# A nanobody on Listeria ferrous iron transport protein A

The nanobody covers a varied surface of ferrous iron transport protein A from Listeria: a positively charged helix, a patch of strands and a glycine-rich loop. Nothing here was made or tested in a lab, so structures and binding effects alike are computed.

Target: MSKQLNQAVIGEYVTITSLHITNPKLEKRLLSLGCKEGCEICIKQKGLFGGPCTFETKGQYISIRNCDACDIMVEVR

Starting nanobody: DVQLVESGGGLVQPGGSLRLSCAYSGSISSIYAMDWYRQAPGKERELVAGIFRNVIINADSTNYADSVKGRFTISRDSAKNTVYLQMNSLKPEDTAVYYCNADIYYGPSEEDYWGQGTQVTVSS

Numbering runs sequentially along each chain, without an antibody scheme. Each variant alters the current lead, initially the starting nanobody, and is compared with it.

## The strands and the charged rim

Asn54→Arg/Ile56→Ser/Asp112→Lys is predicted to be very harmful, and the complex cannot be modelled reliably. Binder Ile56 had rested against target Lys44, Gln45 and Thr54. Serine offers less nonpolar surface, and the new positive charges may clash with nearby target lysines.

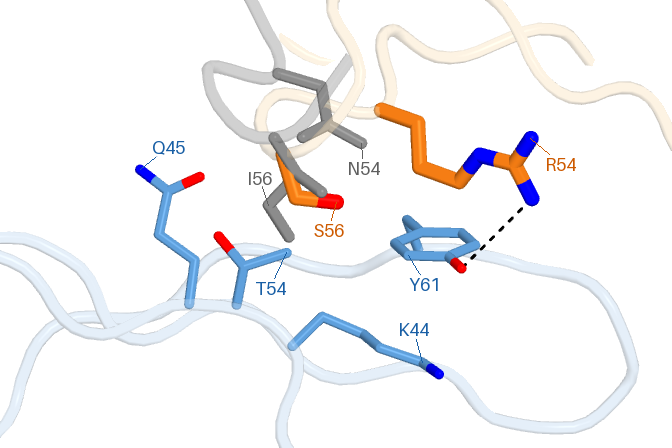
Ile56→Ser and Asn54→Arg near target Lys44, Gln45, Thr54 and Tyr61, with old side chains gray, new ones orange and target residues blue. Throughout, dashed lines are the polar contacts of just the one model drawn; the discussion ignores those that don't recur across predictions.

Tyr32→Ser/Asp35→Asn/Glu110→Asp is predicted to be harmful, leaving the placement uncertain. Binder Tyr32 loses the ring that met target Pro52 and Arg65, Asp35 loses the charge that paired with target Arg29, and a shorter acid at 110 may not reach Arg65.

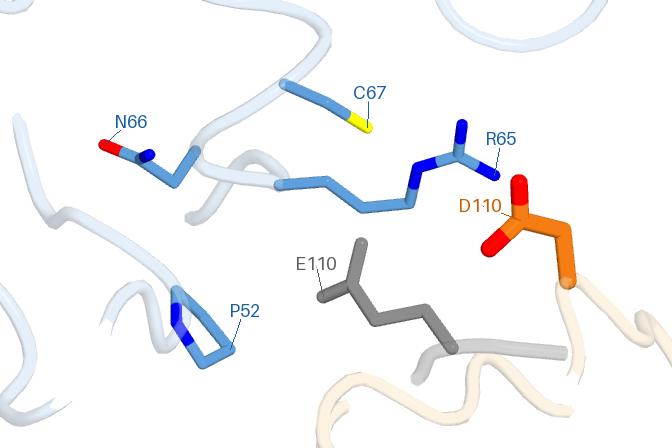
Glu110→Asp, overlaid on the earlier pose, near target Pro52 and Arg65.

For Tyr32→Phe/Phe52→Lys/Gly107→Ala, the prediction is severe harm, with no dependable structure. Binder Phe52 had covered target Thr54, Tyr61, Ile62 and Ser63. A charged lysine seems ill suited to this uncharged patch.

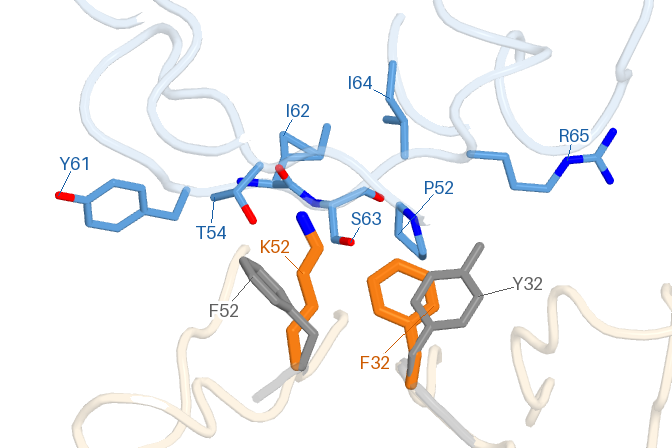
Tyr32→Phe and Phe52→Lys, overlaid on the earlier pose, near target Pro52, Thr54 and Tyr61.

Tyr32→Trp/Val55→Pro/Ile56→Val is predicted to be harmless but no improvement, so the lead stays. Tryptophan keeps target Pro52 and trades Arg65 for Ser63 and Ile64. Proline still meets target Gln45, while valine exchanges Gln45 for Tyr61. Nonpolar contact largely survives, which may explain the tolerance.

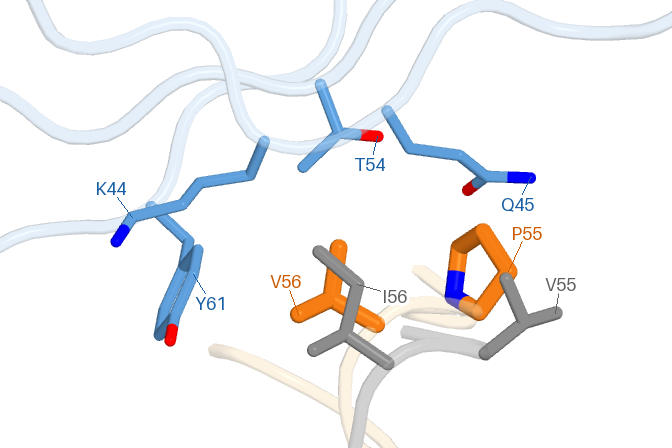
Ile56→Val and Val55→Pro beside target Lys44, Gln45, Thr54 and Tyr61.

## The glycine-rich loop

Ile56→Leu/Tyr105→Ala/Gly107→Trp is expected to do great harm, and yields no trustworthy pose. Binder Tyr105 had lain against target Gly51 and Pro52 and hydrogen-bonded to the backbone of Phe49. Alanine probably leaves that surface bare.

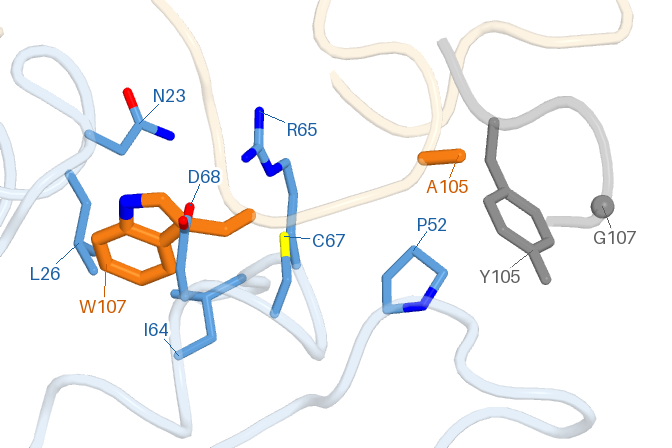
Tyr105→Ala and Gly107→Trp, overlaid on the earlier pose, near target Pro52, Ile64 and Arg65.

Phe52→Asn/Ile56→Val/Tyr105→Arg is predicted to be very harmful, again without a reliable placement. Valine was tolerated earlier, so suspicion falls on losing the binder's rings over the strands and the loop.

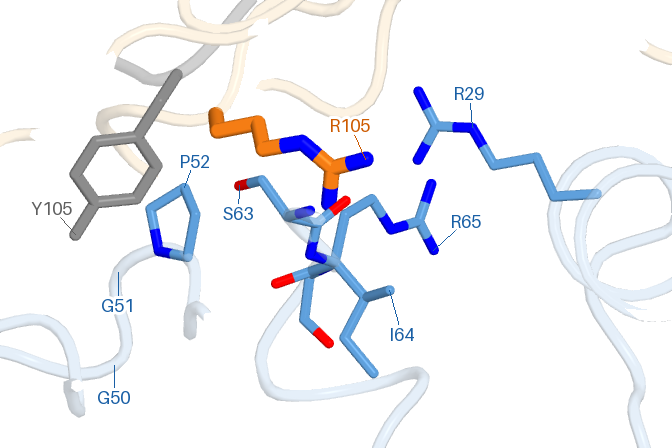
Tyr105→Arg, overlaid on the earlier pose, near target Arg29, Pro52 and Arg65.

## The basic helix and its neighbours

Ala33→Tyr/Asp35→Glu/Glu110→Tyr is predicted to be helpful and becomes the current lead. Binder Tyr33 reaches target Arg29 and Ser63, where alanine made no lasting contact, and Glu35 preserves the salt bridge to Arg29. Tyr110 gives up the bridge to target Arg65 without finding a steady partner. The added ring at 33 plausibly outweighs that loss.

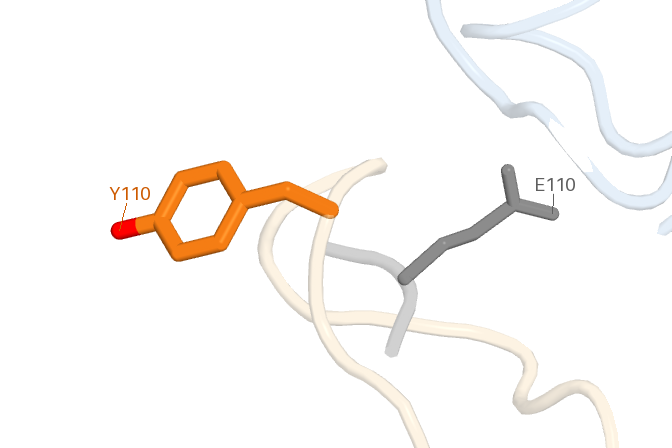
Glu110→Tyr, with the old binder overlaid on the new pose and no target residue close enough to draw.

Tyr32→Phe/Asn101→Glu/Tyr105→Phe comes out as helpful in the prediction and is carried forward. Binder Asn101 only grazed target Lys25 in the current lead, whereas glutamate forms a salt bridge with it. Phe32 adds target Ile64 to its contacts. Phe105 loses a backbone hydrogen bond to target Arg65 but spreads across Gly50, Gly51 and Pro52, where glycines leave room for a flat ring.

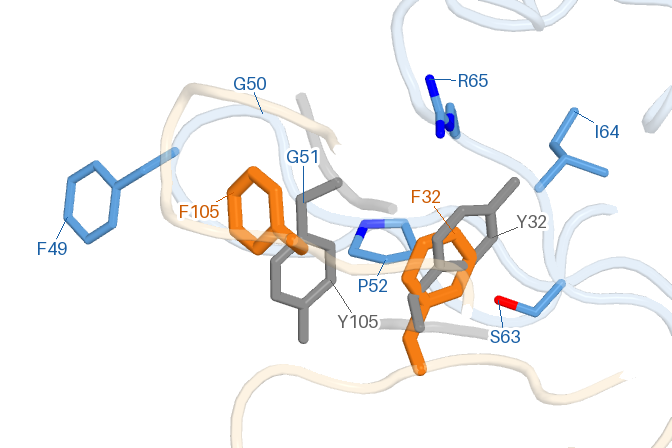
Tyr32→Phe and Tyr105→Phe beside target Gly50, Gly51, Pro52 and Ile64.

## Around the target's Pro52 and Arg65

Phe32→Asn/Phe52→Gly/Glu111→Lys is predicted to be very harmful, and the binder's position becomes uncertain. The rings that covered the target's Pro52 and strands disappear. Lysine also puts a positive charge near target Arg65, with which binder Glu111 had a backbone hydrogen bond.

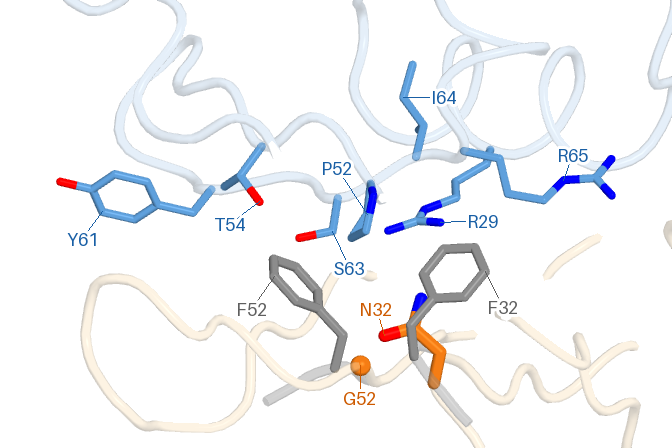
Phe32→Asn and Phe52→Gly near target Pro52, Thr54, Tyr61 and Ser63.

With Glu35→Asp/Phe105→His/Asp112→Tyr, the model points to major harm. Asp35 keeps the bridge to target Arg29, but histidine only skims Pro52 and Arg65, leaving the loop glycines. Tyr112 still touches target Lys25, yet forfeits aspartate's salt bridges to it and Arg65. Either loss could matter.

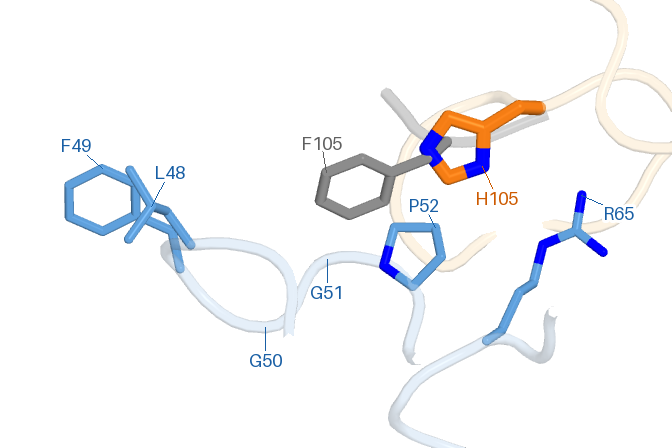
Phe105→His near target Gly50, Gly51, Pro52 and Arg65.

Phe32→Trp/Ile56→Val/Phe105→Ile is predicted to be strongly harmful. Tryptophan keeps the same partners, and valine swaps target Tyr61 for Gln45. Isoleucine retains target Pro52 but loses Gly50 and Gly51, suggesting that a branched side chain covers this loop less well than a flat one.

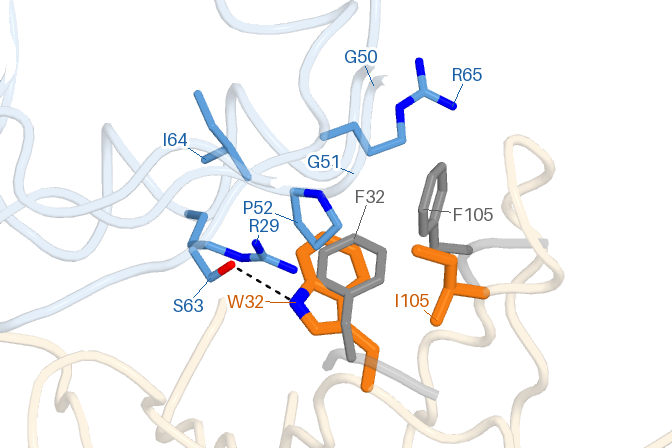
Phe32→Trp and Phe105→Ile beside target Gly50, Gly51, Pro52 and Arg65.

## CDR1 and the target's Arg29

Large harm is predicted for Phe32→Gly/Tyr33→Phe/Asn54→Asp, which gives no credible pose. Glycine removes the ring against target Pro52, binder position 33 loses its hydroxyl near target Arg29, and aspartate puts a charge beside target Tyr61. Their effects cannot be separated.

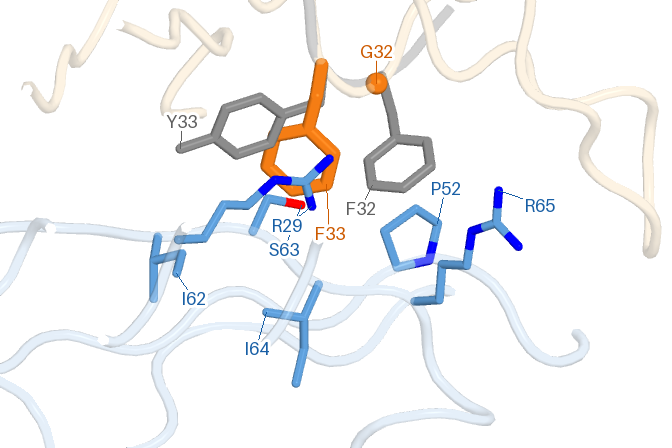
Tyr33→Phe and Phe32→Gly, overlaid on the earlier pose, near target Arg29, Pro52 and Ser63.

Tyr33→Ile/Val55→Arg/Glu111→His is predicted to be very harmful, and the nanobody docks differently. Ile33 meets target Lys28 and Arg29 but leaves Ser63. Binder position 55 moves from the edge of target Gln45 to Leu31 and Ser32, and His111 has no steady partner. The contacts do not reveal what drives the shift.

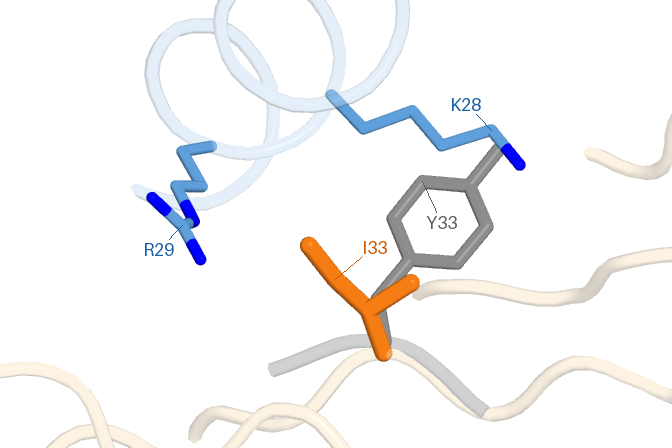
Tyr33→Ile, with the old binder overlaid on the new pose, near target Lys28 and Arg29.

Tyr33→Phe/Glu35→Gly/Ile56→Val/Phe105→Leu is expected to be very harmful, with no reliable complex. Glycine erases a salt bridge to target Arg29, and leucine removes the flat ring from the target's loop. Both are plausible causes.

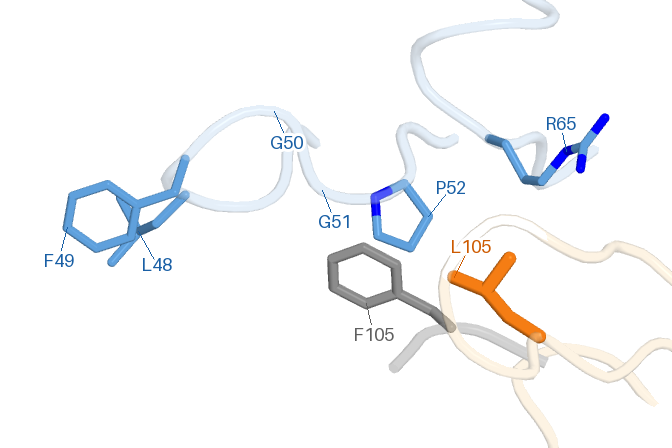
Phe105→Leu near target Gly50, Gly51 and Pro52.

## CDR1 and CDR3 along the loop

Phe32→Tyr/Glu35→Asp/Ile56→Val/Pro108→Arg is predicted to be helpful and takes over as the current lead. Tyr32 keeps target Pro52 and hydrogen-bonds to Arg65, while giving up Ser63 and Ile64. Asp35 and Val56 retain their predecessors' partners. Arg108 lies against target Phe49, which proline only brushed, and binder Tyr33 gains a hydrogen bond to target Arg29. These additions may share the credit.

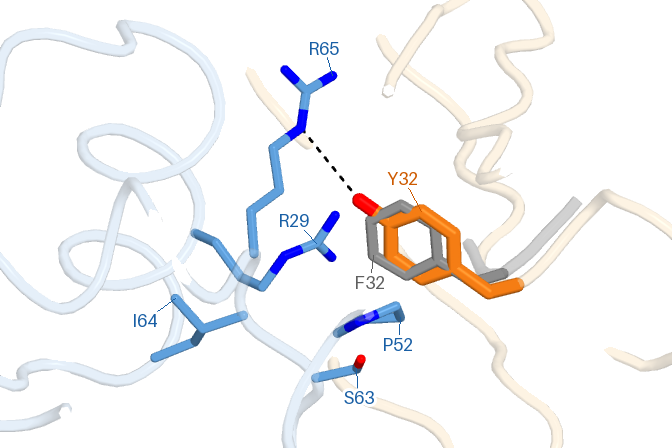
Phe32→Tyr near target Pro52, Ser63, Ile64 and Arg65.

Tyr32→Asp/Asn54→Leu/Phe105→Trp/Asp112→His is predicted to do severe harm, leaving the pose unresolved. The binder loses its ring against target Pro52 at 32, its polar group beside target Tyr61 at 54, and an acid paired with target Lys25 at 112. Tryptophan may also be too bulky for the loop.

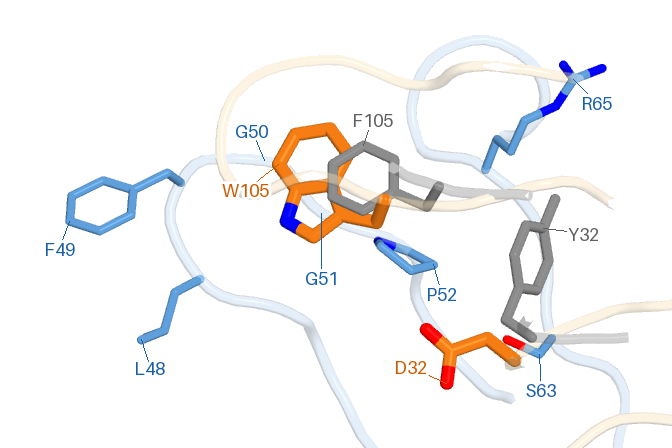
Phe105→Trp and Tyr32→Asp near target Gly50, Gly51, Pro52 and Arg65.

## What this surface wants

The best design overall comes from Phe32→Tyr/Glu35→Asp/Ile56→Val/Pro108→Arg. It is predicted to bind far better than the start, with a confidently modelled interface.

Final nanobody: DVQLVESGGGLVQPGGSLRLSCAYSGSISSIYYMDWYRQAPGKERELVAGIFRNVVINADSTNYADSVKGRFTISRDSAKNTVYLQMNSLKPEDTAVYYCEADIFYGRSYEDYWGQGTQVTVSS

It differs from the start by Ala33→Tyr/Ile56→Val/Asn101→Glu/Tyr105→Phe/Pro108→Arg/Glu110→Tyr. Its Tyr110, initially without a partner, now hydrogen-bonds to the backbone of target Gly50, Gly51 and Asn66.

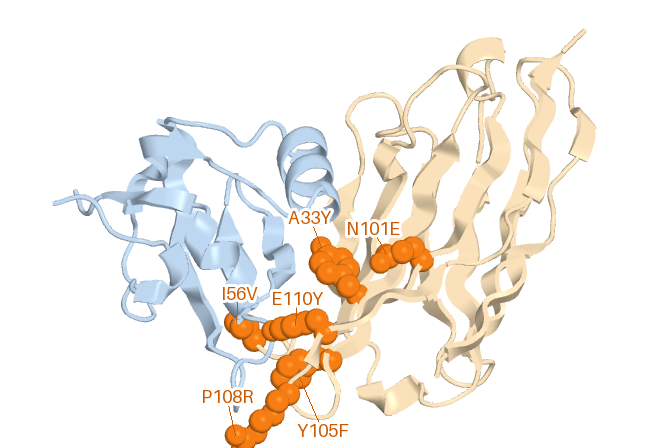
The final complex, with the target pale blue, the binder pale orange and side chains that differ from the start as orange spheres.

No substitution was tried alone, so these preferences are inferences. Facing the target's helix, the predictions favor acids: Asp or Glu at binder position 35 for Arg29, Glu101 and Asp112 for Lys25, and Asp103 for both. Binder Tyr33 adds a ring and a hydrogen bond at Arg29.

Elsewhere they favor aromatic cover: binder Phe52 on the strands, a ring at 32 against target Pro52, and Phe105 and Tyr110 along the glycine-rich loop. Ile or Val suits binder position 56, and Arg108 fits against target Phe49.

The predictions argue against small or polar replacements for the binder's rings at 32 and 52, straying from Phe or Tyr at 105, and removing the acids at 35 and 112.